The target was the DUF2141 domain-containing protein from Maribacter.

Target sequence: MNNIFFALFIFFVCFVNAQEQHLSAQINGINSNEGKILYTIFSGKEGFPNDVDKAIKSGKILIENGGASIEIDLPKGEYAIMVFHDEDDNDELKTNWIGMPKEGVGNSNNHKGIPSYKKSVFKLIEDKSIVIELWYM

Starting binder sequence: SIYEKYFEKFKEIQDKHFLGDNQNIDEDEFMKEIDEVKAEIIAETDFSEEEIREIYKEAYKEVRDKLDN

Computed backbone of the complex, before any changes:
């Protein structure tokens, strides 16, 4: 009896220290069901906004009935999220000659203009729901 | 130099549009101004498209650094 209770206590303490928080990010303003939503999550400014090799996570989300969401478990920390609507389904952001997006884009704090890690970062300290608004140029 | 002339032209446009209230950036006006500089460079120099893009990018680094402070 003591061994079972002690094992459960040790497991609970270890589980609490390793416990992740659930992030739900709703993607709004999607202008069509064509293609998919691509997202990239950074835990620091290095590589932000578009170097996938420096991101902690990236993924692709199907668009259903004009909606999409990111559902992910992450450790407590600071994160920034970039999102774009890959309308052509080619896994690339369409841009003009200076690299300005031609497709819908968004970020975790809905900052418009030049991408900024500082202006996109948020803290994940408990389960969190955010809304990311896409805008089209 | 010719390079410095066009670097400053791109930088002036970038500063004007990005260092103010960037929630209300007029992207059509911005691109019109940028494309006018590109057309001038094409008309007056032998710079390639890639070299023109590089001049733009070098000027952009200064604005980006200001916004990340």
């Amino acid at each position: 009896m003591n061994n079972i209770f002690f094992a459960l206590f040790i497991f609970f303490v270890c589980f609490v220290n390793a416990q992740e928080q659930h992030l739900s990010a709703q993607i709004n303003g999607i202008n069509s069901n064509e293609g998919k939503i691509l997202y990239t999550i950074f835990s620091g400014k290095e590589g932000f906004p578009n170097d996938v090799d420096k991101a902690i996570k990236s993924g692709k989300i199907l668009i259903e009935n004009g909606g999409a969401s990111i559902e992910i478990d992450l450790p407590k920390g600071e994160y920034a999220i970039m999102v774009f609507h890959d309308e052509d389904d080619n896994d690339e952001l369409k841009t003009n000659w200076i690299g300005m997006p031609k497709e819908g884009v968004g970020n975790s704090n809905n900052h418009k203009g030049i991408p900024s890690y500082k202006k996109s970062v948020f803290k994940l300290i408990e389960d969190k729901s955010i809304v990311i608004e896409l805008w089209y140029m | 130099s010719i390079y410095e002339k066009y670097f400053e032209k791109f930088k002036e446009i970038q500063d004007k549009h990005f260092l103010g209230d960037n929630q209300n950036i007029d992207e059509d006006e911005f691109m019109k101004e940028i494309d006018e500089v590109k057309a001038e460079i094409i008309a007056e120099t032998d710079f390639s498209e890639e070299e023109i893009r590089e001049i733009y990018k070098e000027a952009y680094k200064e604005v980006r650094d200001k916004l990340d402070n």

Every structure and binding outcome described here was computed, and none was measured in an experiment.

## Variant 1: F30D and Y60I

Together, F30D and Y60I were predicted to diminish binding greatly. In the starting binder, F30 lay against target I98 and M100, and Y60 against target I114, whereas the variant could not be placed reliably on the target. Removing both rings and putting a charge beside nonpolar side chains probably disrupted hydrophobic packing, although neither change was tested alone.

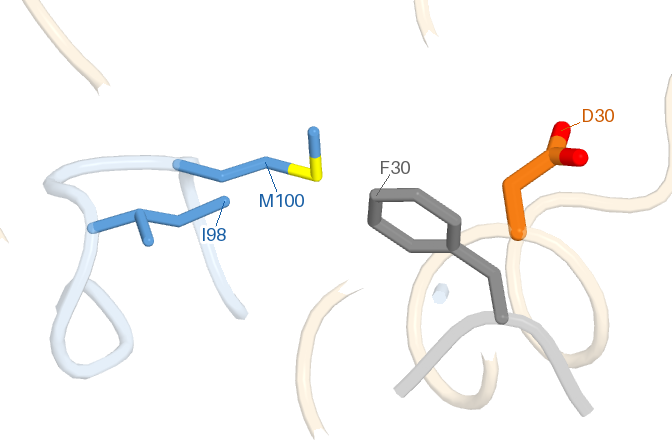
Binder change F30D beside target I98 and M100, with the old side chain in gray, the new one in orange and target residues in blue. Only one of the repeated predictions is pictured each time, with dashes for its possible hydrogen bonds; some don't hold up in repeat predictions, and the text doesn't count them.

## Variant 2: E27F and K57M

The modelled interaction got stronger with E27F and K57M, and both were carried into the running best. In binder helix 2, F27 kept the glutamate's contacts with target M100 and M137 and also reached W135, a nonpolar group that plausibly suited a ring better than a carboxylate. In helix 3, M57 grazed target I98, where lysine had made no lasting contact. The pair came out ahead despite losing the backbone hydrogen bond from binder N69 to target K118.

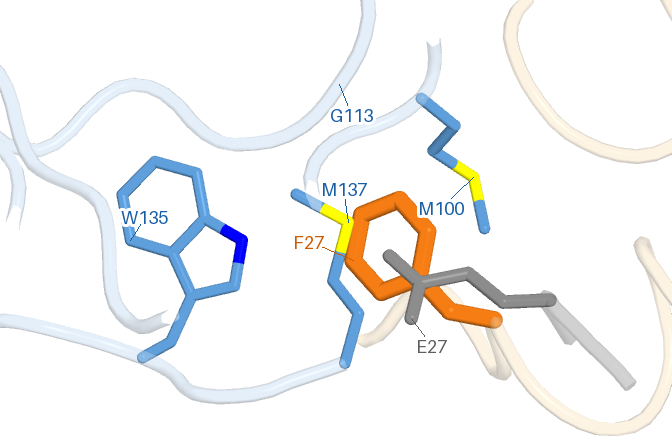
Binder change E27F with target M100, G113, W135 and M137.

## Variant 3: F27N and D35W

The predicted effect of F27N with D35W was strongly negative. Binder N27 still met target M100 and M137 but no longer W135. Binder W35 rested against target W97 without the aspartate's hydrogen bond, and binder F10 lost contact with that tryptophan. Both the polar side chain at 27 and the missing bond may have contributed.

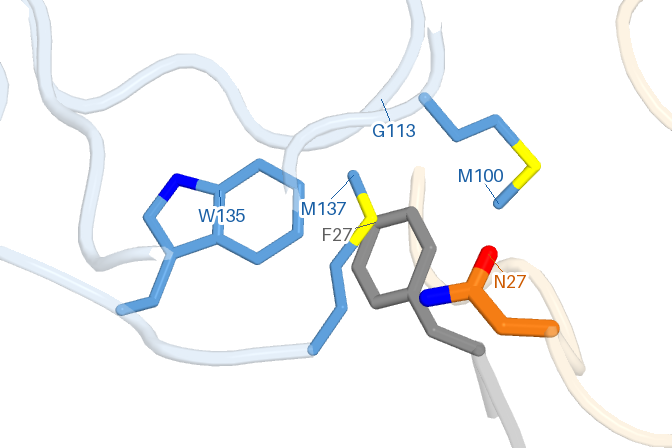
Binder change F27N with target M100, G113, W135 and M137.

## Variant 4: M31Q and I34W

Combining M31Q and I34W was predicted to be very harmful. In helix 2 of the running best, M31 touched target I98 and M100, and I34 touched target W97. No dependable complex emerged for the variant, possibly because the amide suited the nonpolar surface poorly or the large indole crowded it.

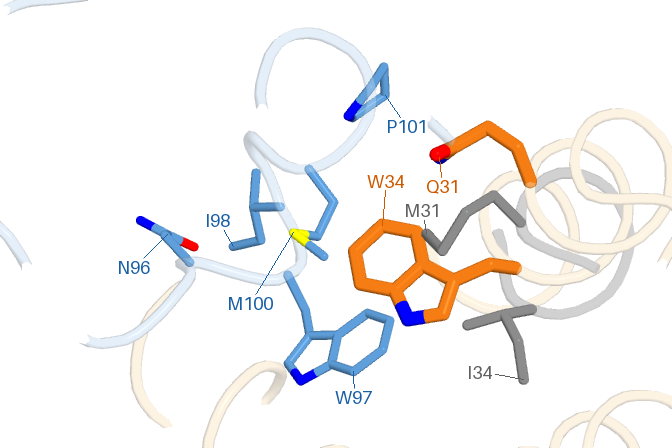
Binder changes M31Q and I34W near target N96, W97, I98, M100 and P101.

## Variant 5: I25W

With I25W, the modelled interaction got weaker. This binder loop residue kept its contact with target G113 and added M100. However, binder F30 and M31 both lost target M100, and binder F27 lost target W135, suggesting that the tryptophan displaced better-placed neighbours.

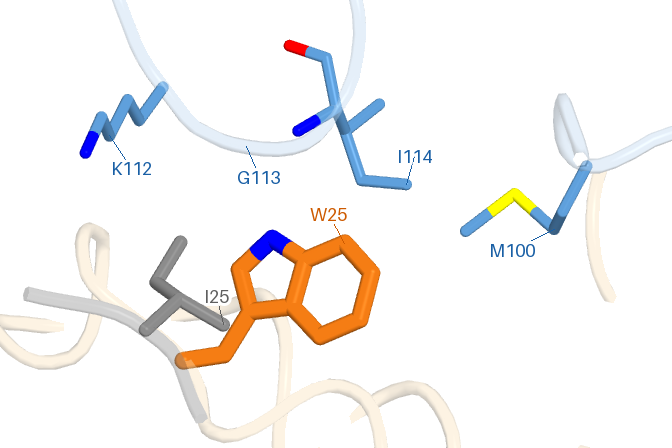
Binder change I25W with target M100, K112, G113 and I114.

## Variant 6: F27L and R64L

The changes F27L and R64L were predicted to diminish binding. Binder L27 met target M100, W135 and M137, just as phenylalanine had, while L64 in helix 3 brushed target I114, where arginine had no stable contact. The contacts did not explain the decline, though leucine may have covered the surface less fully than a ring.

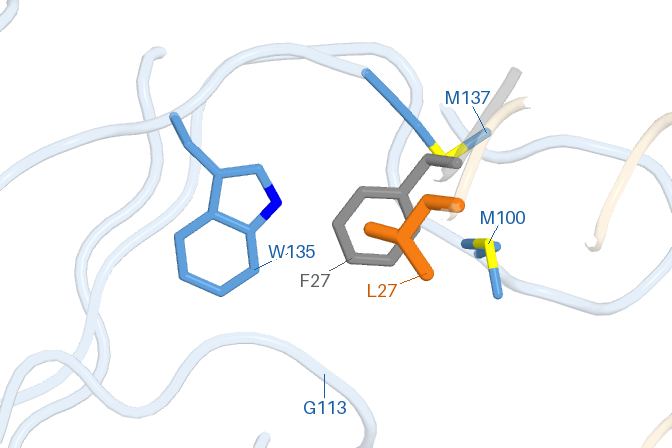
Binder change F27L with target M100, G113, W135 and M137.

## Variant 7: F18H and I25E

Pairing F18H with I25E had a large negative predicted effect. Binder F18 in helix 1 had rested on target I114, and binder I25 on target G113, but neither polar replacement held a contact. Binder F30 also lost target I98 and M100, and binder M31 lost M100, so the loosening appeared to spread into helix 2.

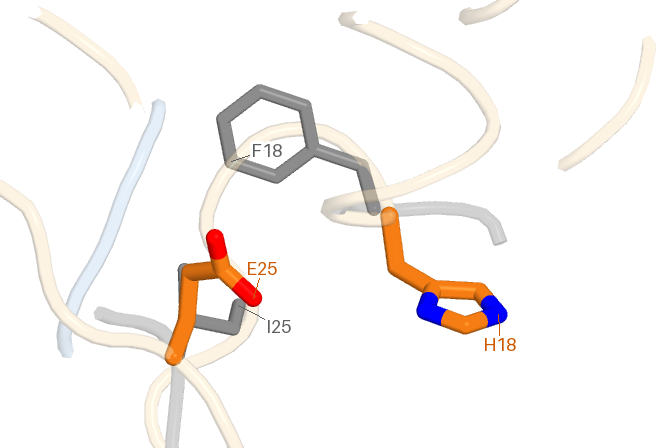
Binder changes I25E and F18H, with the old binder laid onto the new pose and no target residue close enough to draw.

## Variant 8: I34V

The change I34V was predicted to be harmless but offered no clear gain, so the running best kept isoleucine. Valine preserved the contact with target W97, and binder D68 picked up one with target K45. A slightly smaller branched, nonpolar side chain apparently sufficed here.

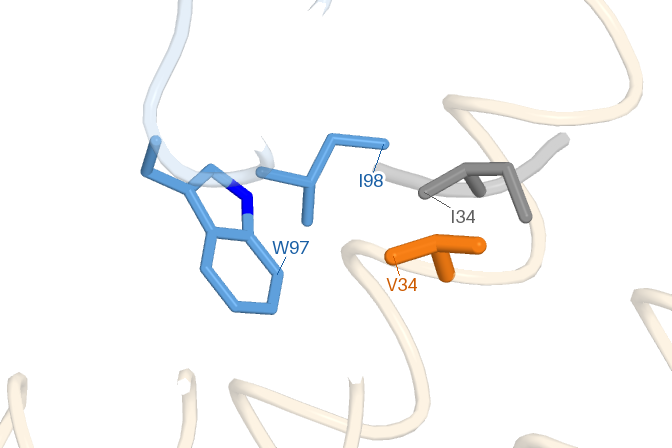
Binder change I34V beside target W97 and I98.

## Variant 9: I25D

On its own, I25D was predicted to be harmful. Aspartate only skimmed target G113, and binder M31 lost target M100, although binder N69 regained its backbone hydrogen bond to target K118. The short, charged side chain probably could not replace the packing of isoleucine.

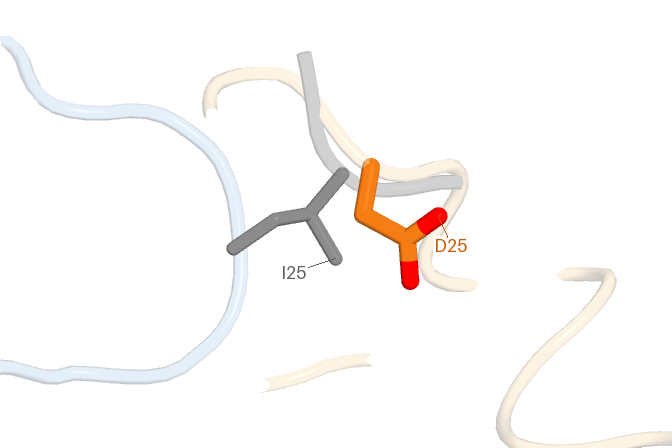
Binder change I25D, with the old binder overlaid on the new pose and no target residue near enough to show.

## Variant 10: L67D

The modelled interaction weakened with L67D. This helix 3 position exchanged a nonpolar contact with target I114 for a salt bridge to target K119, and binder N69 again bonded to target K118. Covering I114 seemed to be worth more than these polar gains, perhaps because charged groups must shed water to pair.

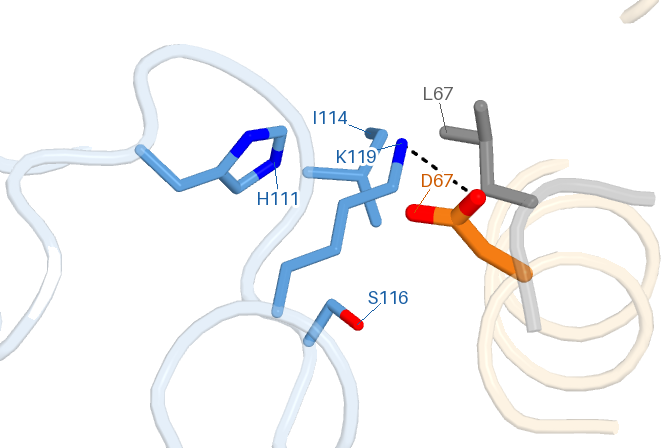
Binder change L67D with target H111, I114, S116 and K119.

## Variant 11: N22D

The single change N22D was predicted to boost binding and joined the running best. Asparagine in this binder loop had no persistent partner, whereas aspartate lay against target H111, hydrogen-bonded to it and formed a salt bridge with target K119. Binder D68 also settled against target S116. Unlike L67D, this change reached K119 without giving up a hydrophobic contact, which may explain the difference.

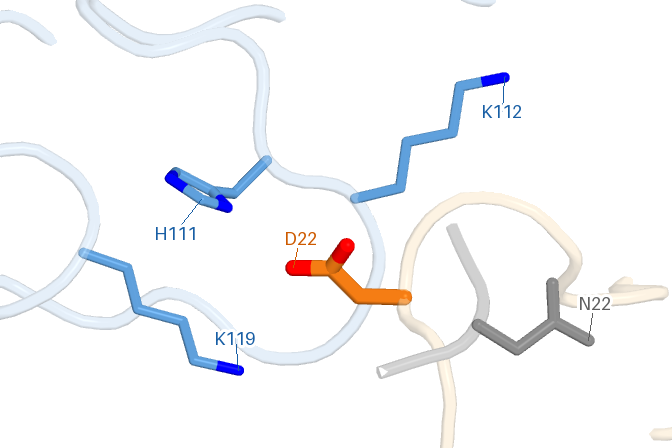
Binder change N22D with target H111, K112 and K119.

## Variant 12: I25S and R53I

Binding was predicted to diminish sharply with I25S and R53I. Serine lost the light contacts of binder I25 with target K112 and G113. In helix 3, I53 still touched target W97 but could not make arginine's hydrogen bond to its backbone. The bond between binder D22 and target H111 also disappeared, as did packing by binder M31 on target M100 and binder R64 on target I114, so the cost may have been spread across the interface.

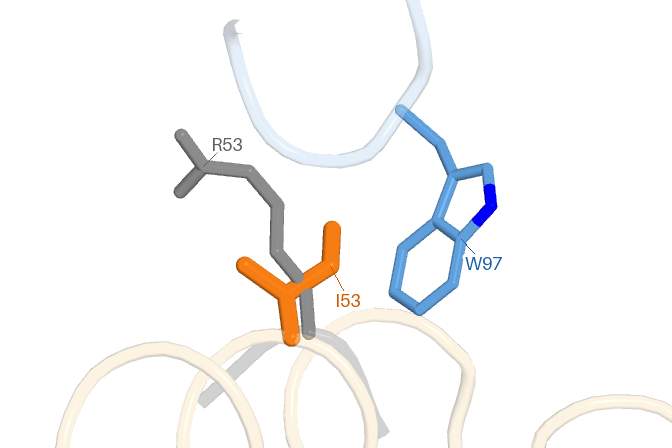
Binder change R53I beside target W97.

## Variant 13: I25E and D68M

Introducing I25E and D68M made the modelled interaction much weaker. The binder shifted, and its E25 formed a hydrogen bond to target H111 and a salt bridge to target K119, while binder D22 lost its own bond to H111. Binder M68 gave up the aspartate's hydrogen bond to target S116 and only grazed target K45. The glutamate thus seemed to take over an existing role while the end of helix 3 lost an anchor.

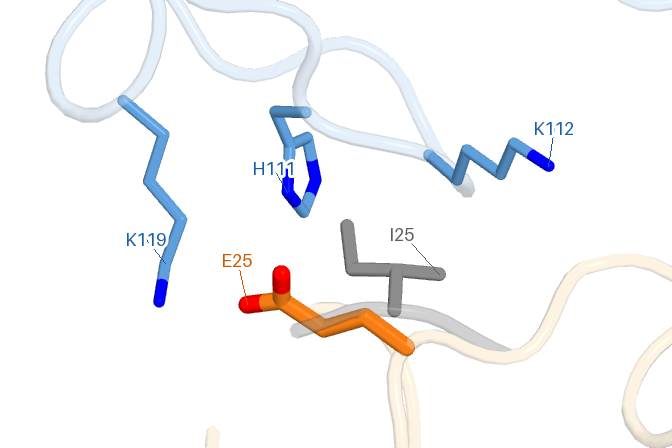
Binder change I25E with target H111, K112 and K119, the old binder laid onto the new pose.

## Variant 14: F30V and R53I

For F30V with R53I, the predicted effect was negative. Binder V30 lost target I98 and scarcely reached M100, and binder I53 again lacked the hydrogen bond to the backbone of target W97. New contacts from binder F27 to target M100 and from binder I34 to target I98 may have partly made up for the missing ring.

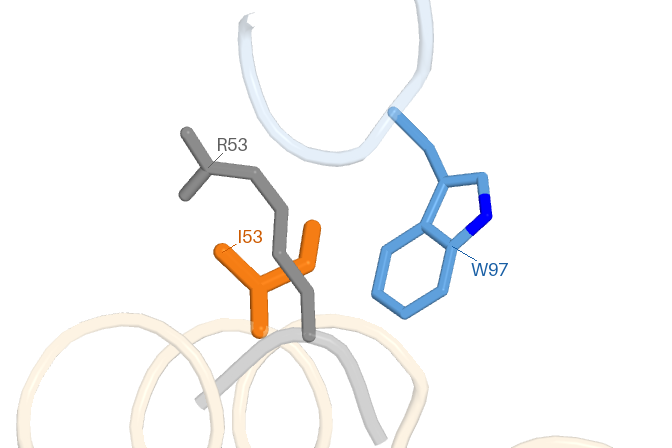
Binder change R53I with target W97.

## Variant 15: D15E and D35E

The pair D15E and D35E was predicted to be helpful, and both entered the running best. Binder position 15 had no regular contact before or after, and E35 retained the hydrogen bond to target W97. Farther away, binder D68 gained hydrogen bonds to the backbone of target Y117 and K118, while binder F10 lost target W97 and binder M31 lost target N96. The longer acid at 35 may have let the binder seat differently, but its contribution was not isolated.

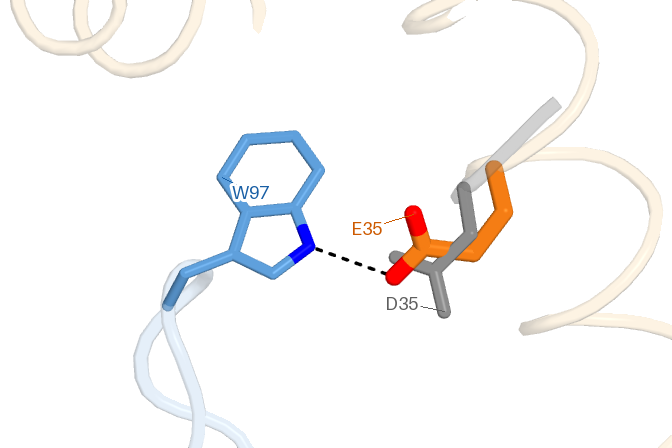
Binder change D35E beside target W97.

## Variant 16: M57L

The predicted effect of M57L was neutral, and methionine stayed in the running best. Both side chains made only glancing contact with target I98, consistent with a peripheral position that accepted either nonpolar residue.

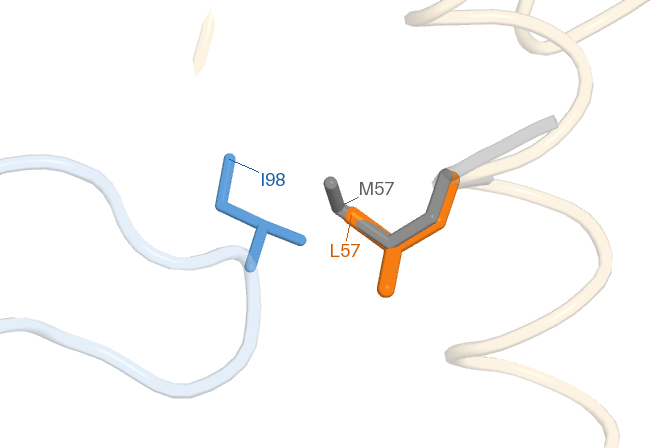
Binder change M57L beside target I98.

## Variant 17: M31A and R53Y

Together, M31A and R53Y were predicted to be harmful. Binder A31 lost target I98 and hardly reached M100. Binder Y53 lay against target W97 and I98 but lacked arginine's bond to the W97 backbone. Added contacts with I98, from binder I34 as well as the tyrosine, apparently did not repay these losses.

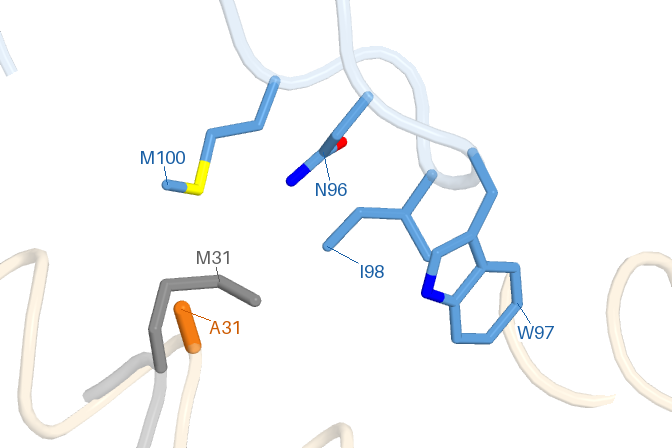
Binder change M31A with target N96, W97, I98 and M100.

## Variant 18: D68F

By itself, D68F was predicted to diminish binding greatly. Binder D68 had formed a salt bridge with target K45 and hydrogen bonds to target S116 and the backbone of Y117 and K118. Phenylalanine lay against target I114, P115 and S116 instead, and binder Q23, I25 and F27 lost contacts with target N110, K112 and G113, respectively. This site, rich in hydrogen-bond donors, probably needed an acceptor that the ring could not supply.

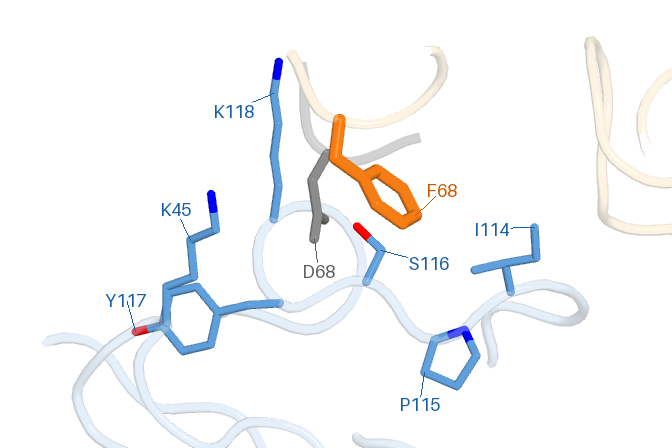
Binder change D68F with target K45, I114, P115, S116, Y117 and K118.

## Variant 19: E35I and Y56R

The combination of E35I and Y56R had a strongly negative predicted effect. Binder E35 had hydrogen-bonded to target W97, and binder Y56 had covered target I98, but the variant's position on the target was too uncertain to assign contacts. Losing the bond, placing a charge beside I98, or both could have been responsible.

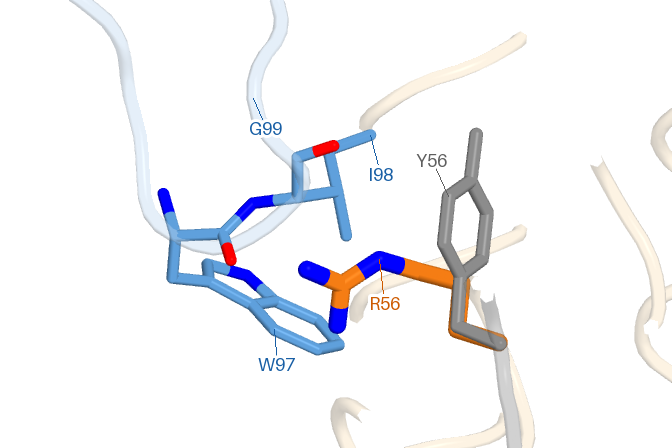
Binder change Y56R near target W97, I98 and G99, with the variant laid onto the earlier design's pose.

## The resulting design

Variant 15 was the best overall, carrying D15E, N22D, E27F, D35E and K57M. Its modelled interaction was much stronger than that of the starting binder, and its interface was predicted with confidence.

Final binder sequence: SIYEKYFEKFKEIQEKHFLGDDQNIDFDEFMKEIEEVKAEIIAETDFSEEEIREIYMEAYKEVRDKLDN

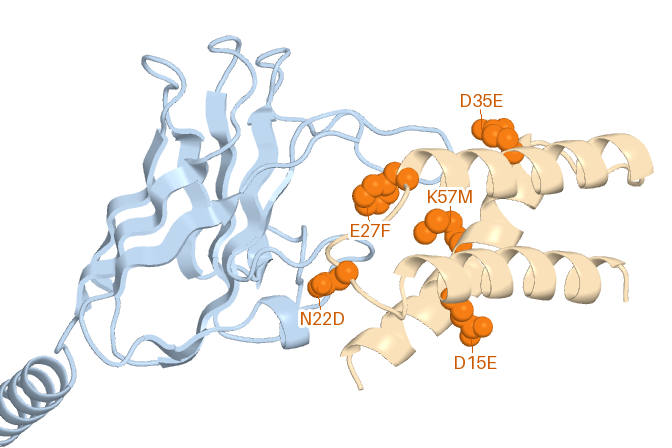
The whole final complex, with the target in pale blue, the binder in pale orange and side chains that differ from the start as orange spheres.

## What this target wants from a binder

The predictions favored nonpolar cover over two target regions. Binder F27, F30, M31, I34, I52 and Y56 covered the one comprising target W97, I98, M100, W135 and M137, with phenylalanine in the best designs at 27 and either isoleucine or valine serving at 34. Binder F18, Y60, V63 and L67 gathered around target I114. In the nearby binder loop, no replacement tried for I25 gave a better design.

Around these regions, the predictions favored specific polar partners: aspartate at binder 22 for target H111, an acid at 35 and arginine at 53 for target W97, and aspartate at 68 for target K45, S116 and the adjoining backbone. Support was most direct at binder positions 22, 25, 34, 67 and 68, which were changed singly. The other preferences rested on paired changes or on contacts alone.

The predictions disfavored putting polar or much smaller side chains at the hydrophobic contacts, adding bulk at binder position 25, and replacing the polar anchors with hydrophobic residues. A new contact seldom improved predicted binding when it came at the expense of one of these.